Scientist: This site sets aromatic and aliphatic side chains among charged ones, so a binder must cover greasy surface while accommodating the charges around it. The target is an integrase SAM-like N-terminal domain-containing protein from Balneolaceae, possibly just one domain of it.

Target sequence: MNRTLILSKLRVELRRKQSDYLTEKLILNWVTQFLDELSISHSSQIRSWQKEYFMSKLNNGNLYSRDELLQARSSLLFLFDKVLGKGIGIELNPARDEYEAAPGVFRVTG

Starting minibinder, 77 residues: QADEVIEAFKRLFMILGEEMIKAQKELRRLEASGASPREPRRLRRQIRRLERMLDRLERAMERYKRRVRRRRRRRSQ

Here is the predicted structure of the unmutated complex.
Amino acid sequence: MNRTLILSKLRVELRRKQSDYLTEKLILNWVTQFLDELSISHSSQIRSWQKEYFMSKLNNGNLYSRDELLQARSSLLFLFDKVLGKGIGIELNPARDEYEAAPGVFRVTG
Amino acid sequence: QADEVIEAFKRLFMILGEEMIKAQKELRRLEASGASPREPRRLRRQIRRLERMLDRLERAMERYKRRVRRRRRRRSQ
């Protein structure tokens, strides 16, 4: 799915949820900002870690209220769950099938 | 305290995410210039390593959150 198709499918799913115009505009703005910040042009480039990076960057800037940060996170979860399906986030759910990370998980030499 | 551990995870996401974005930008630049095939290959390997580290970091954070939730449930009884 290219960027245009991602945003189009997002609008369709929001209308199926019966979202109002202002809510739709808000979610589209957050998702657009996410795609732009991470230079995403195709859904194959989307990974679950990008969500955590984007949210950490928003929070670190101290520019947004708690409610705005919750709105941004909800918008990304809607993108991942309803637009992208479960393929990217669910396929990368290894928590049950992998060993717990050792304290050295923060080392990049891995 | 639990907040300190979560904040450490967030900082690591920032560091590794920025390194990944830098590497991806450099790869696009090298591919556009038609430079030596060795440098793009090294950079692609680095990007794959960074992706694995970021995935592991996310899983580690989620495991920590589940442990904290279990401890709070035990203490609230």

How do they meet?

Colleague: All structures and binding outcomes here are computed predictions, not measurements. From the binder's first helix, Phe13 meets target Glu52, Met20 meets target Trp49, and Met14, Glu18 and Ile21 gather around target Tyr53. From its second helix, Glu51 pairs with target Arg47, Leu54 rests against target Trp49, and Glu58 hydrogen-bonds to target Ser48. Each round modifies the incumbent, the best design so far, and is judged against it.

Scientist: Are F9L and A60R good or bad for binding?

Colleague: Bad, by prediction, so the starting design stays. Neither binder position holds a steady target contact before or after. The binder shifts and its Phe13 reaches target Trp49, but the contacts don't explain the decline.

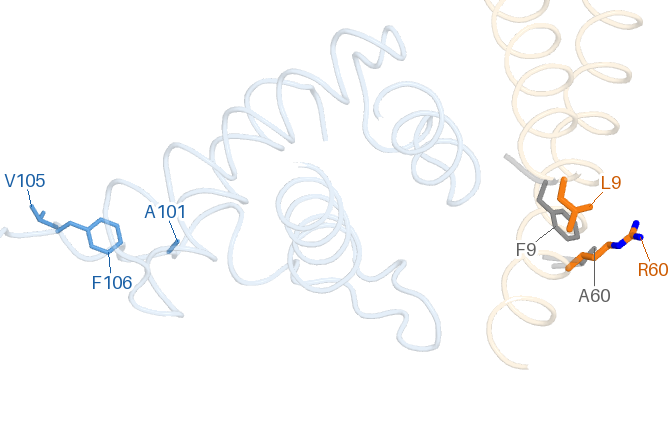
F9L and A60R with target Ala101, Val105 and Phe106, showing old side chains in gray, new ones in orange and target residues in blue. Here and below, any dashes link polar atoms that lie close in one sampled model; the discussion ignores those that don't recur across predictions.

Scientist: What is the verdict on L54Y with R67K: tighter, looser or the same?

Colleague: Much looser in the prediction, and both are dropped. Binder Leu54 lies against target Trp49, while binder Arg67 has no regular partner. The variant cannot be placed confidently. Tyrosine may fit poorly beside that tryptophan, though its effect isn't isolated.

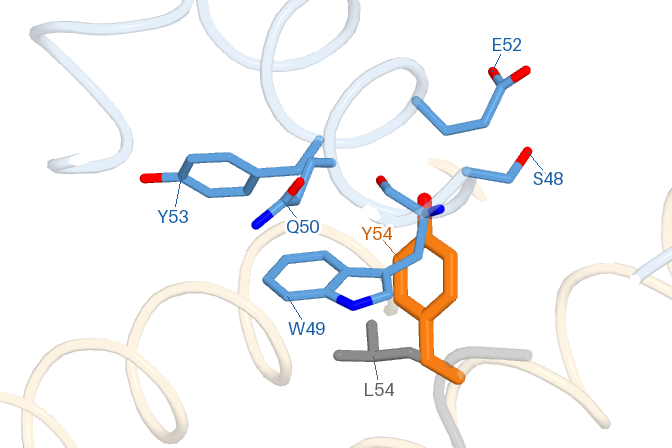
L54Y, overlaid on the earlier pose, with target Ser48, Trp49 and Tyr53.

Scientist: In what direction, if any, would M14L and D55M move binding?

Colleague: Sharply upward, as modelled, making a new incumbent. The pose shifts, and binder Leu14 keeps methionine's contacts with target Tyr53, Ser56 and Lys57 while adding Asn60. Binder Asp55 only grazes target Trp49, and its replacement has no lasting contact. The less flexible leucine may suit this patch, but either replacement could contribute.

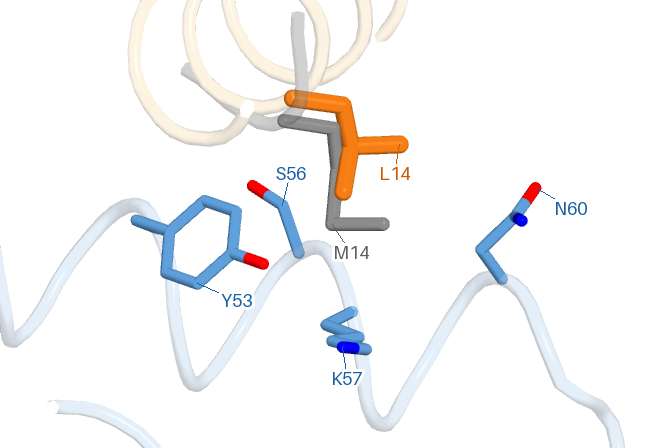
M14L, with the old binder overlaid on the new pose, beside target Tyr53, Ser56, Lys57 and Asn60.

Scientist: Could L14F with E58G weaken the interaction?

Colleague: Yes, a large weakening is predicted, so the incumbent stands. Binder Phe14 keeps target Ser56 and Lys57 but loses Tyr53 and Asn60. Binder Gly58 gives up the hydrogen bond to target Ser48 and may destabilize its helix. As the pose shifts, binder Lys10 and Glu51 also lose packing.

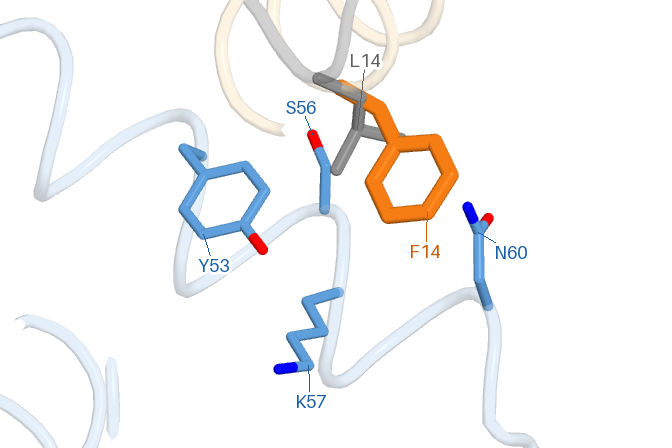
L14F with target Tyr53, Ser56, Lys57 and Asn60.

Scientist: Good or bad for binding: F13R and E58L?

Colleague: Very bad, the prediction says, and neither is kept. In a different pose, binder Arg13 leaves target Glu52 for Tyr53, Ser56 and Lys57, hydrogen-bonding to Ser56 and Asn60. Binder Leu58 touches target Glu52 but cannot reproduce glutamate's bond to target Ser48. New hydrogen bonds need not make up for a lost arrangement.

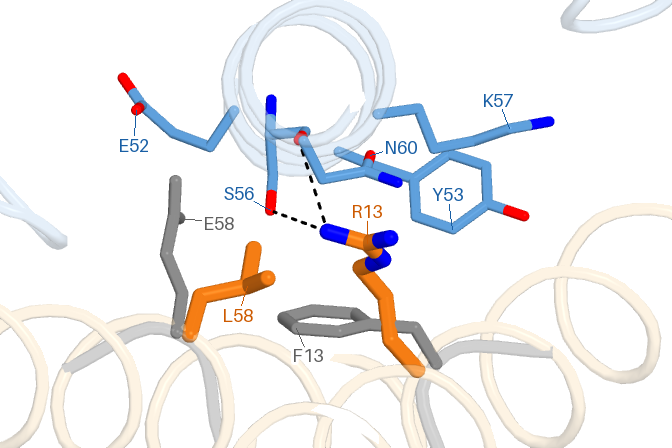
F13R and E58L, with the old binder overlaid on the new pose, beside target Glu52, Tyr53, Ser56 and Asn60.

Scientist: Tighter, looser or the same with F13M and R66M?

Colleague: Predicted looser, so the incumbent holds. Binder Met13 retains target Glu52 and adds Trp49, while binder position 66 has no stable contact either way. Phenylalanine's rigid ring may fill the space better than a flexible chain, but the contacts alone don't account for the result.

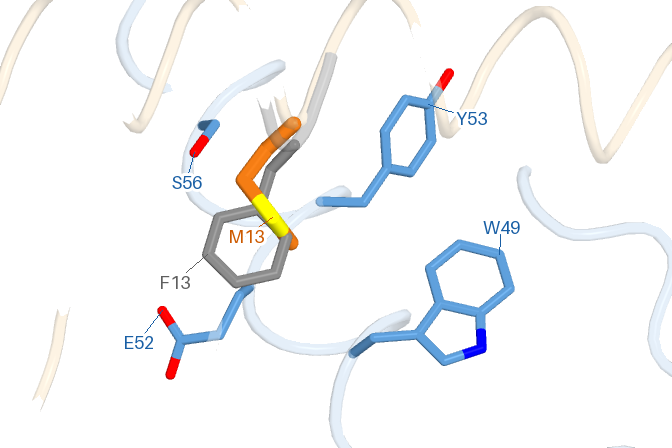
F13M with target Trp49, Glu52, Tyr53 and Ser56.

Scientist: Which way, if any, would K25Q and R28E move binding?

Colleague: Predicted binding stays about level, and the pair isn't adopted. Both original residues, on the binder's first helix, merely brush target Ser39, and neither replacement engages it. Such marginal contacts seem to contribute little.

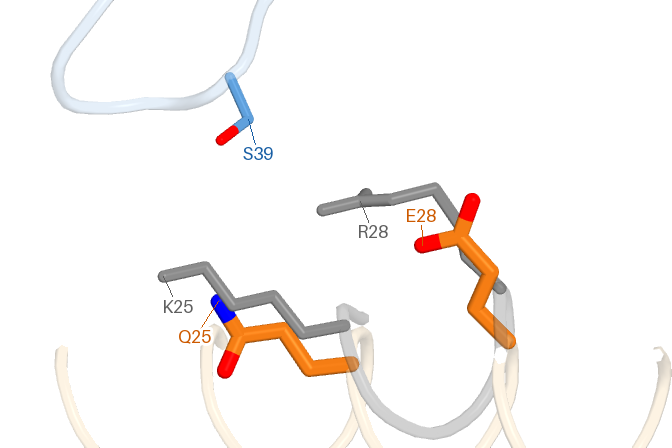
K25Q and R28E with target Ser39.

Scientist: Could L14Y with E51D weaken the interaction?

Colleague: Unlikely; it is expected to stay similar, and the incumbent remains. Binder Tyr14 keeps target Tyr53, Ser56 and Lys57 but loses Asn60. The shorter binder Asp51 preserves the salt bridge to target Arg47 without the packing. A shift also takes binder Glu58 and Glu62 away from the like charge of target Glu52, so gains and losses may cancel.

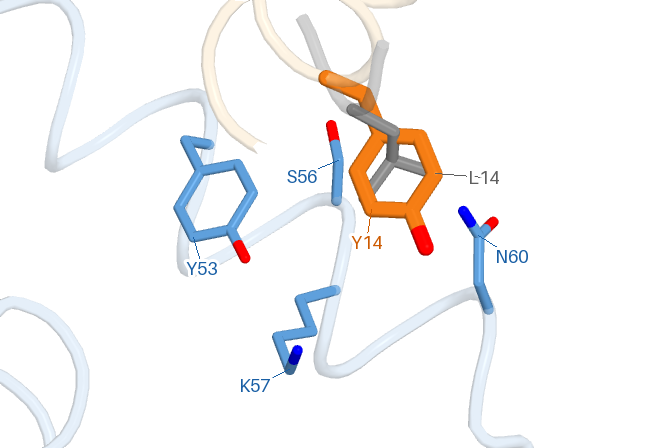
L14Y with target Tyr53, Ser56, Lys57 and Asn60.

Scientist: Are L54I and K65F good or bad for binding?

Colleague: Very bad, as computed, and both are discarded. Binder Lys65 has no steady partner in the incumbent, whereas binder Leu54 meets target Trp49. No reliable pose emerges for the variant. Isoleucine branches closer to the backbone than leucine, so shape may matter here, although K65F could also be responsible.

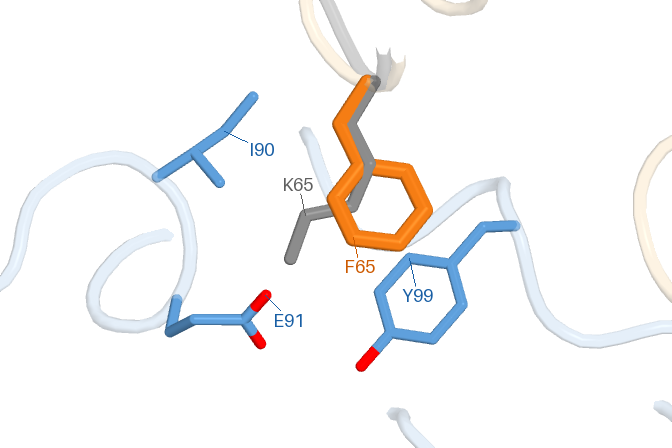
K65F, overlaid on the earlier pose, with target Ile90, Glu91 and Tyr99.

Scientist: Your verdict on E18L with L54G: tighter, looser or the same?

Colleague: Far looser, by prediction, leaving the incumbent in place. Binder Leu18 still lies against target Tyr53 but lacks glutamate's hydrogen bond to it and salt bridge to target Lys57. Binder Gly54 scarcely reaches target Trp49, and the pose shifts. Every replacement of binder Leu54 accompanies a large decline, suggesting that its fit matters, though it never changes alone.

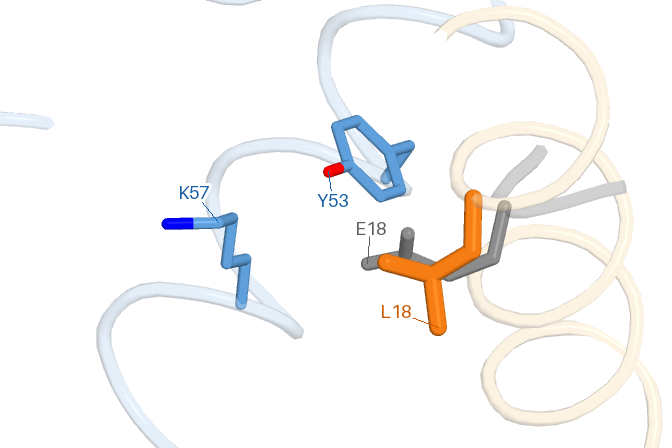
E18L with target Tyr53 and Lys57.

Scientist: In what direction, if any, would I21W and R66N move binding?

Colleague: Steeply downward in the prediction, so neither carries forward. Binder Ile21 nestles against target Leu38 and Tyr53, whereas tryptophan, in a shifted pose, only skims target Glu37 and Ser39. Binder position 66 remains unengaged. The large ring probably cannot fit where isoleucine sits.

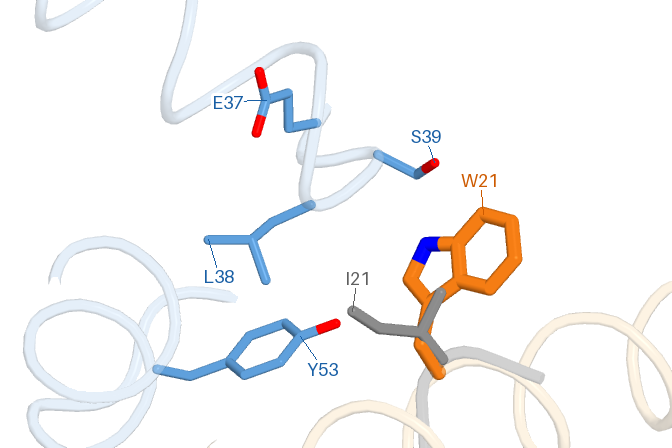
I21W with target Glu37, Leu38, Ser39 and Tyr53.

Scientist: Could F13M with I21V weaken the interaction?

Colleague: Yes, weaker binding is expected, and the incumbent stays. Binder Met13 again adds target Trp49 to its Glu52 contact, while the smaller binder Val21 keeps target Tyr53 but loses Leu38. The pose shifts too. The decline resembles the earlier one with F13M, casting suspicion on that shared replacement.

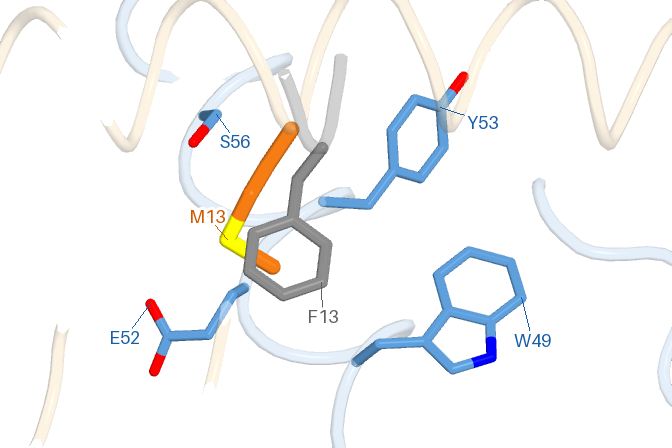
F13M with target Trp49, Glu52, Tyr53 and Ser56.

Scientist: Good or bad for binding: M20F and E62D?

Colleague: Good, as modelled, and this becomes the incumbent. Binder Phe20 takes over methionine's contact with target Trp49, while shortening binder Glu62 to aspartate withdraws a negative charge from near target Glu52. Aromatic packing and reduced repulsion are both plausible causes. Elsewhere, binder Arg28 gains a hydrogen bond to target Ser39, and binder Glu58 reaches target Trp49.

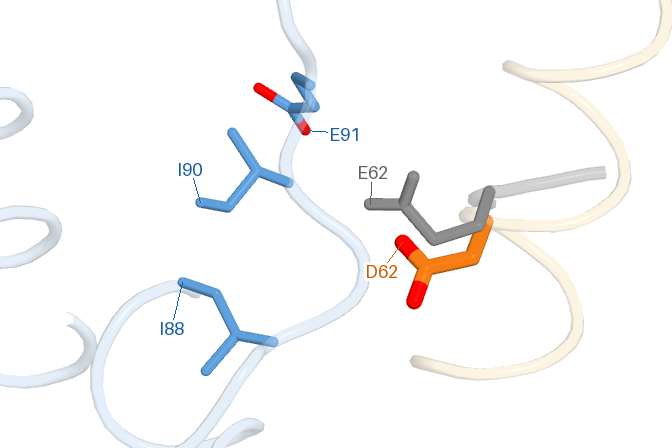
E62D with target Ile88, Ile90 and Glu91.

Scientist: Tighter, looser or the same with D3E and K65Y?

Colleague: Predicted much looser, so both are rejected. In this incumbent, binder Lys65 forms salt bridges with target Glu91 and Glu98, despite nearby target Arg73. Tyrosine exchanges those for contact with target Leu92. In a binder loop, D3E loses only a glancing touch on target Asp97, so the lost positive charge seems the likelier cause.

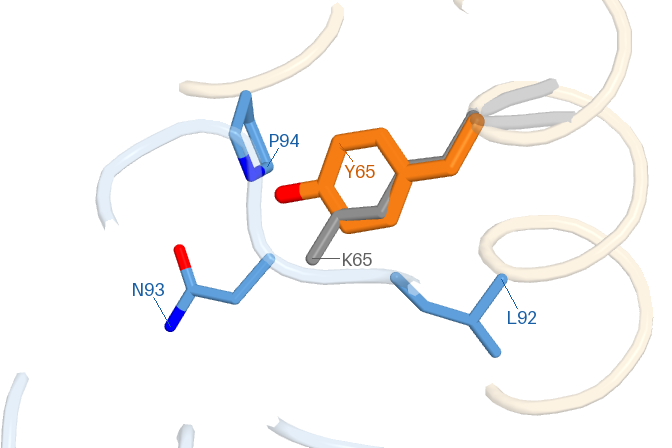
K65Y, with the old binder overlaid on the new pose, beside target Leu92, Asn93 and Pro94.

Scientist: Which way, if any, would E18L and E51D move binding?

Colleague: Upward, by prediction, and both join the incumbent. Binder Leu18 gives up polar bonds to target Tyr53 and Lys57 but stays against the tyrosine, whose ring may suit a nonpolar neighbor. Binder Asp51 keeps the salt bridge to target Arg47 and hydrogen bond to target Trp49, and adds packing against that arginine. Neither earns sole credit, but the earlier decline with E18L now points more toward L54G.

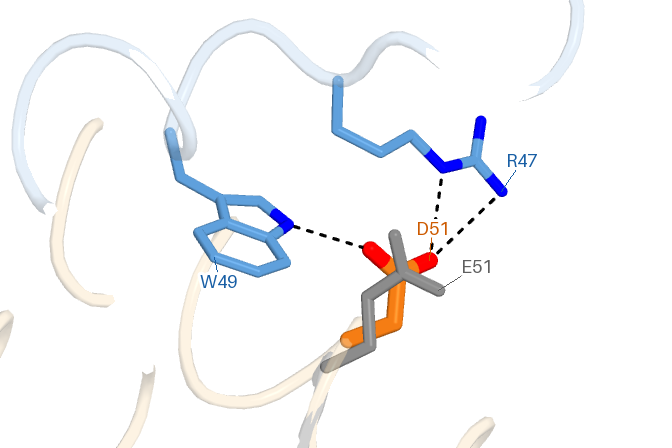
E51D with target Arg47 and Trp49.

Scientist: Could D51G with E58D weaken the interaction?

Colleague: Yes, severely in the prediction, so the incumbent is retained. Glycine removes the binder carboxylate that engages target Arg47 and Trp49. Binder Glu58 bonds to target Ser48, Lys51 and the Trp49 backbone, which aspartate may be too short to reach. With no trustworthy pose for the variant, that remains an inference.

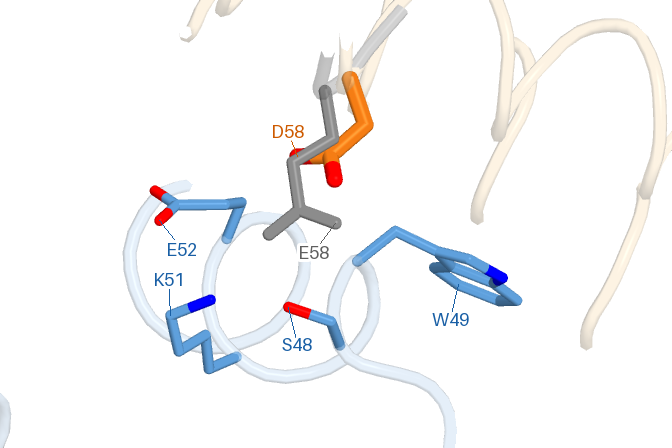
E58D, overlaid on the earlier pose, with target Ser48, Trp49, Lys51 and Glu52.

Scientist: Are I21V and A60G good or bad for binding?

Colleague: Neither, as computed, and the incumbent is unchanged. Binder Val21 keeps target Tyr53 and loses Leu38, while binder position 60 has no steady partner either way. Binder Arg28 also loses its bond to the backbone of target Ser39. Both lost contacts appear dispensable here.

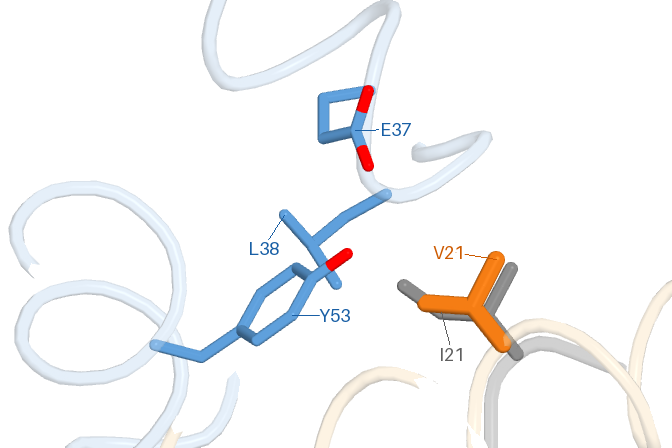
I21V with target Glu37, Leu38 and Tyr53.

Scientist: Which design comes out best overall?

Colleague: The one carrying M14L, E18L, M20F, E51D, D55M and E62D. It has a confidently modelled interface and is predicted to bind far better than the start.

Its sequence: QADEVIEAFKRLFLILGLEFIKAQKELRRLEASGASPREPRRLRRQIRRLDRMLMRLERAMDRYKRRVRRRRRRRSQ

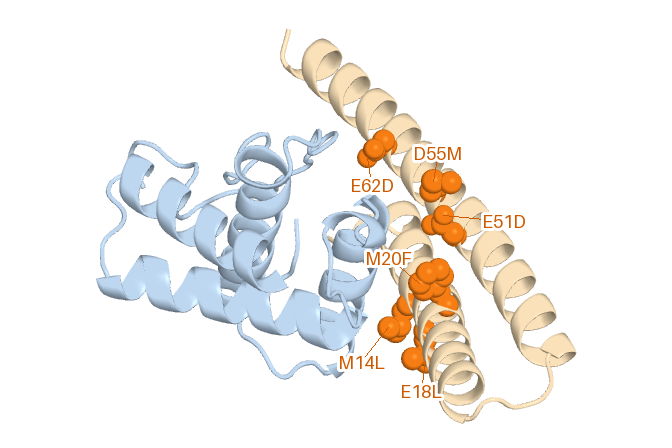
The whole final complex, with the target pale blue, the binder pale orange and side chains that differ from the start as orange spheres.

Scientist: What does this target want from a binder?

Colleague: The predictions favor nonpolar cover for target Trp49 and Tyr53. Binder Phe20 and Leu54 serve the tryptophan, while binder Leu14, Leu18 and Ile21 surround the tyrosine, with valine apparently tolerated at 21. At binder position 13, beside target Glu52, phenylalanine seems preferable to methionine or arginine.

Around that core, they favor complementary charges on the binder: an acid at 51 for target Arg47, glutamate at 58 for target Ser48 and Lys51, and lysine at 65, which finally rests against target loop residues Ile90 and Leu92.

Because the replacements come in pairs, individual preferences are inferred. Still, the predictions argue against replacing binder Leu54, putting tryptophan at 21 or an aromatic ring at 65, stripping the acid from 51, and shortening or neutralizing the glutamate at 58.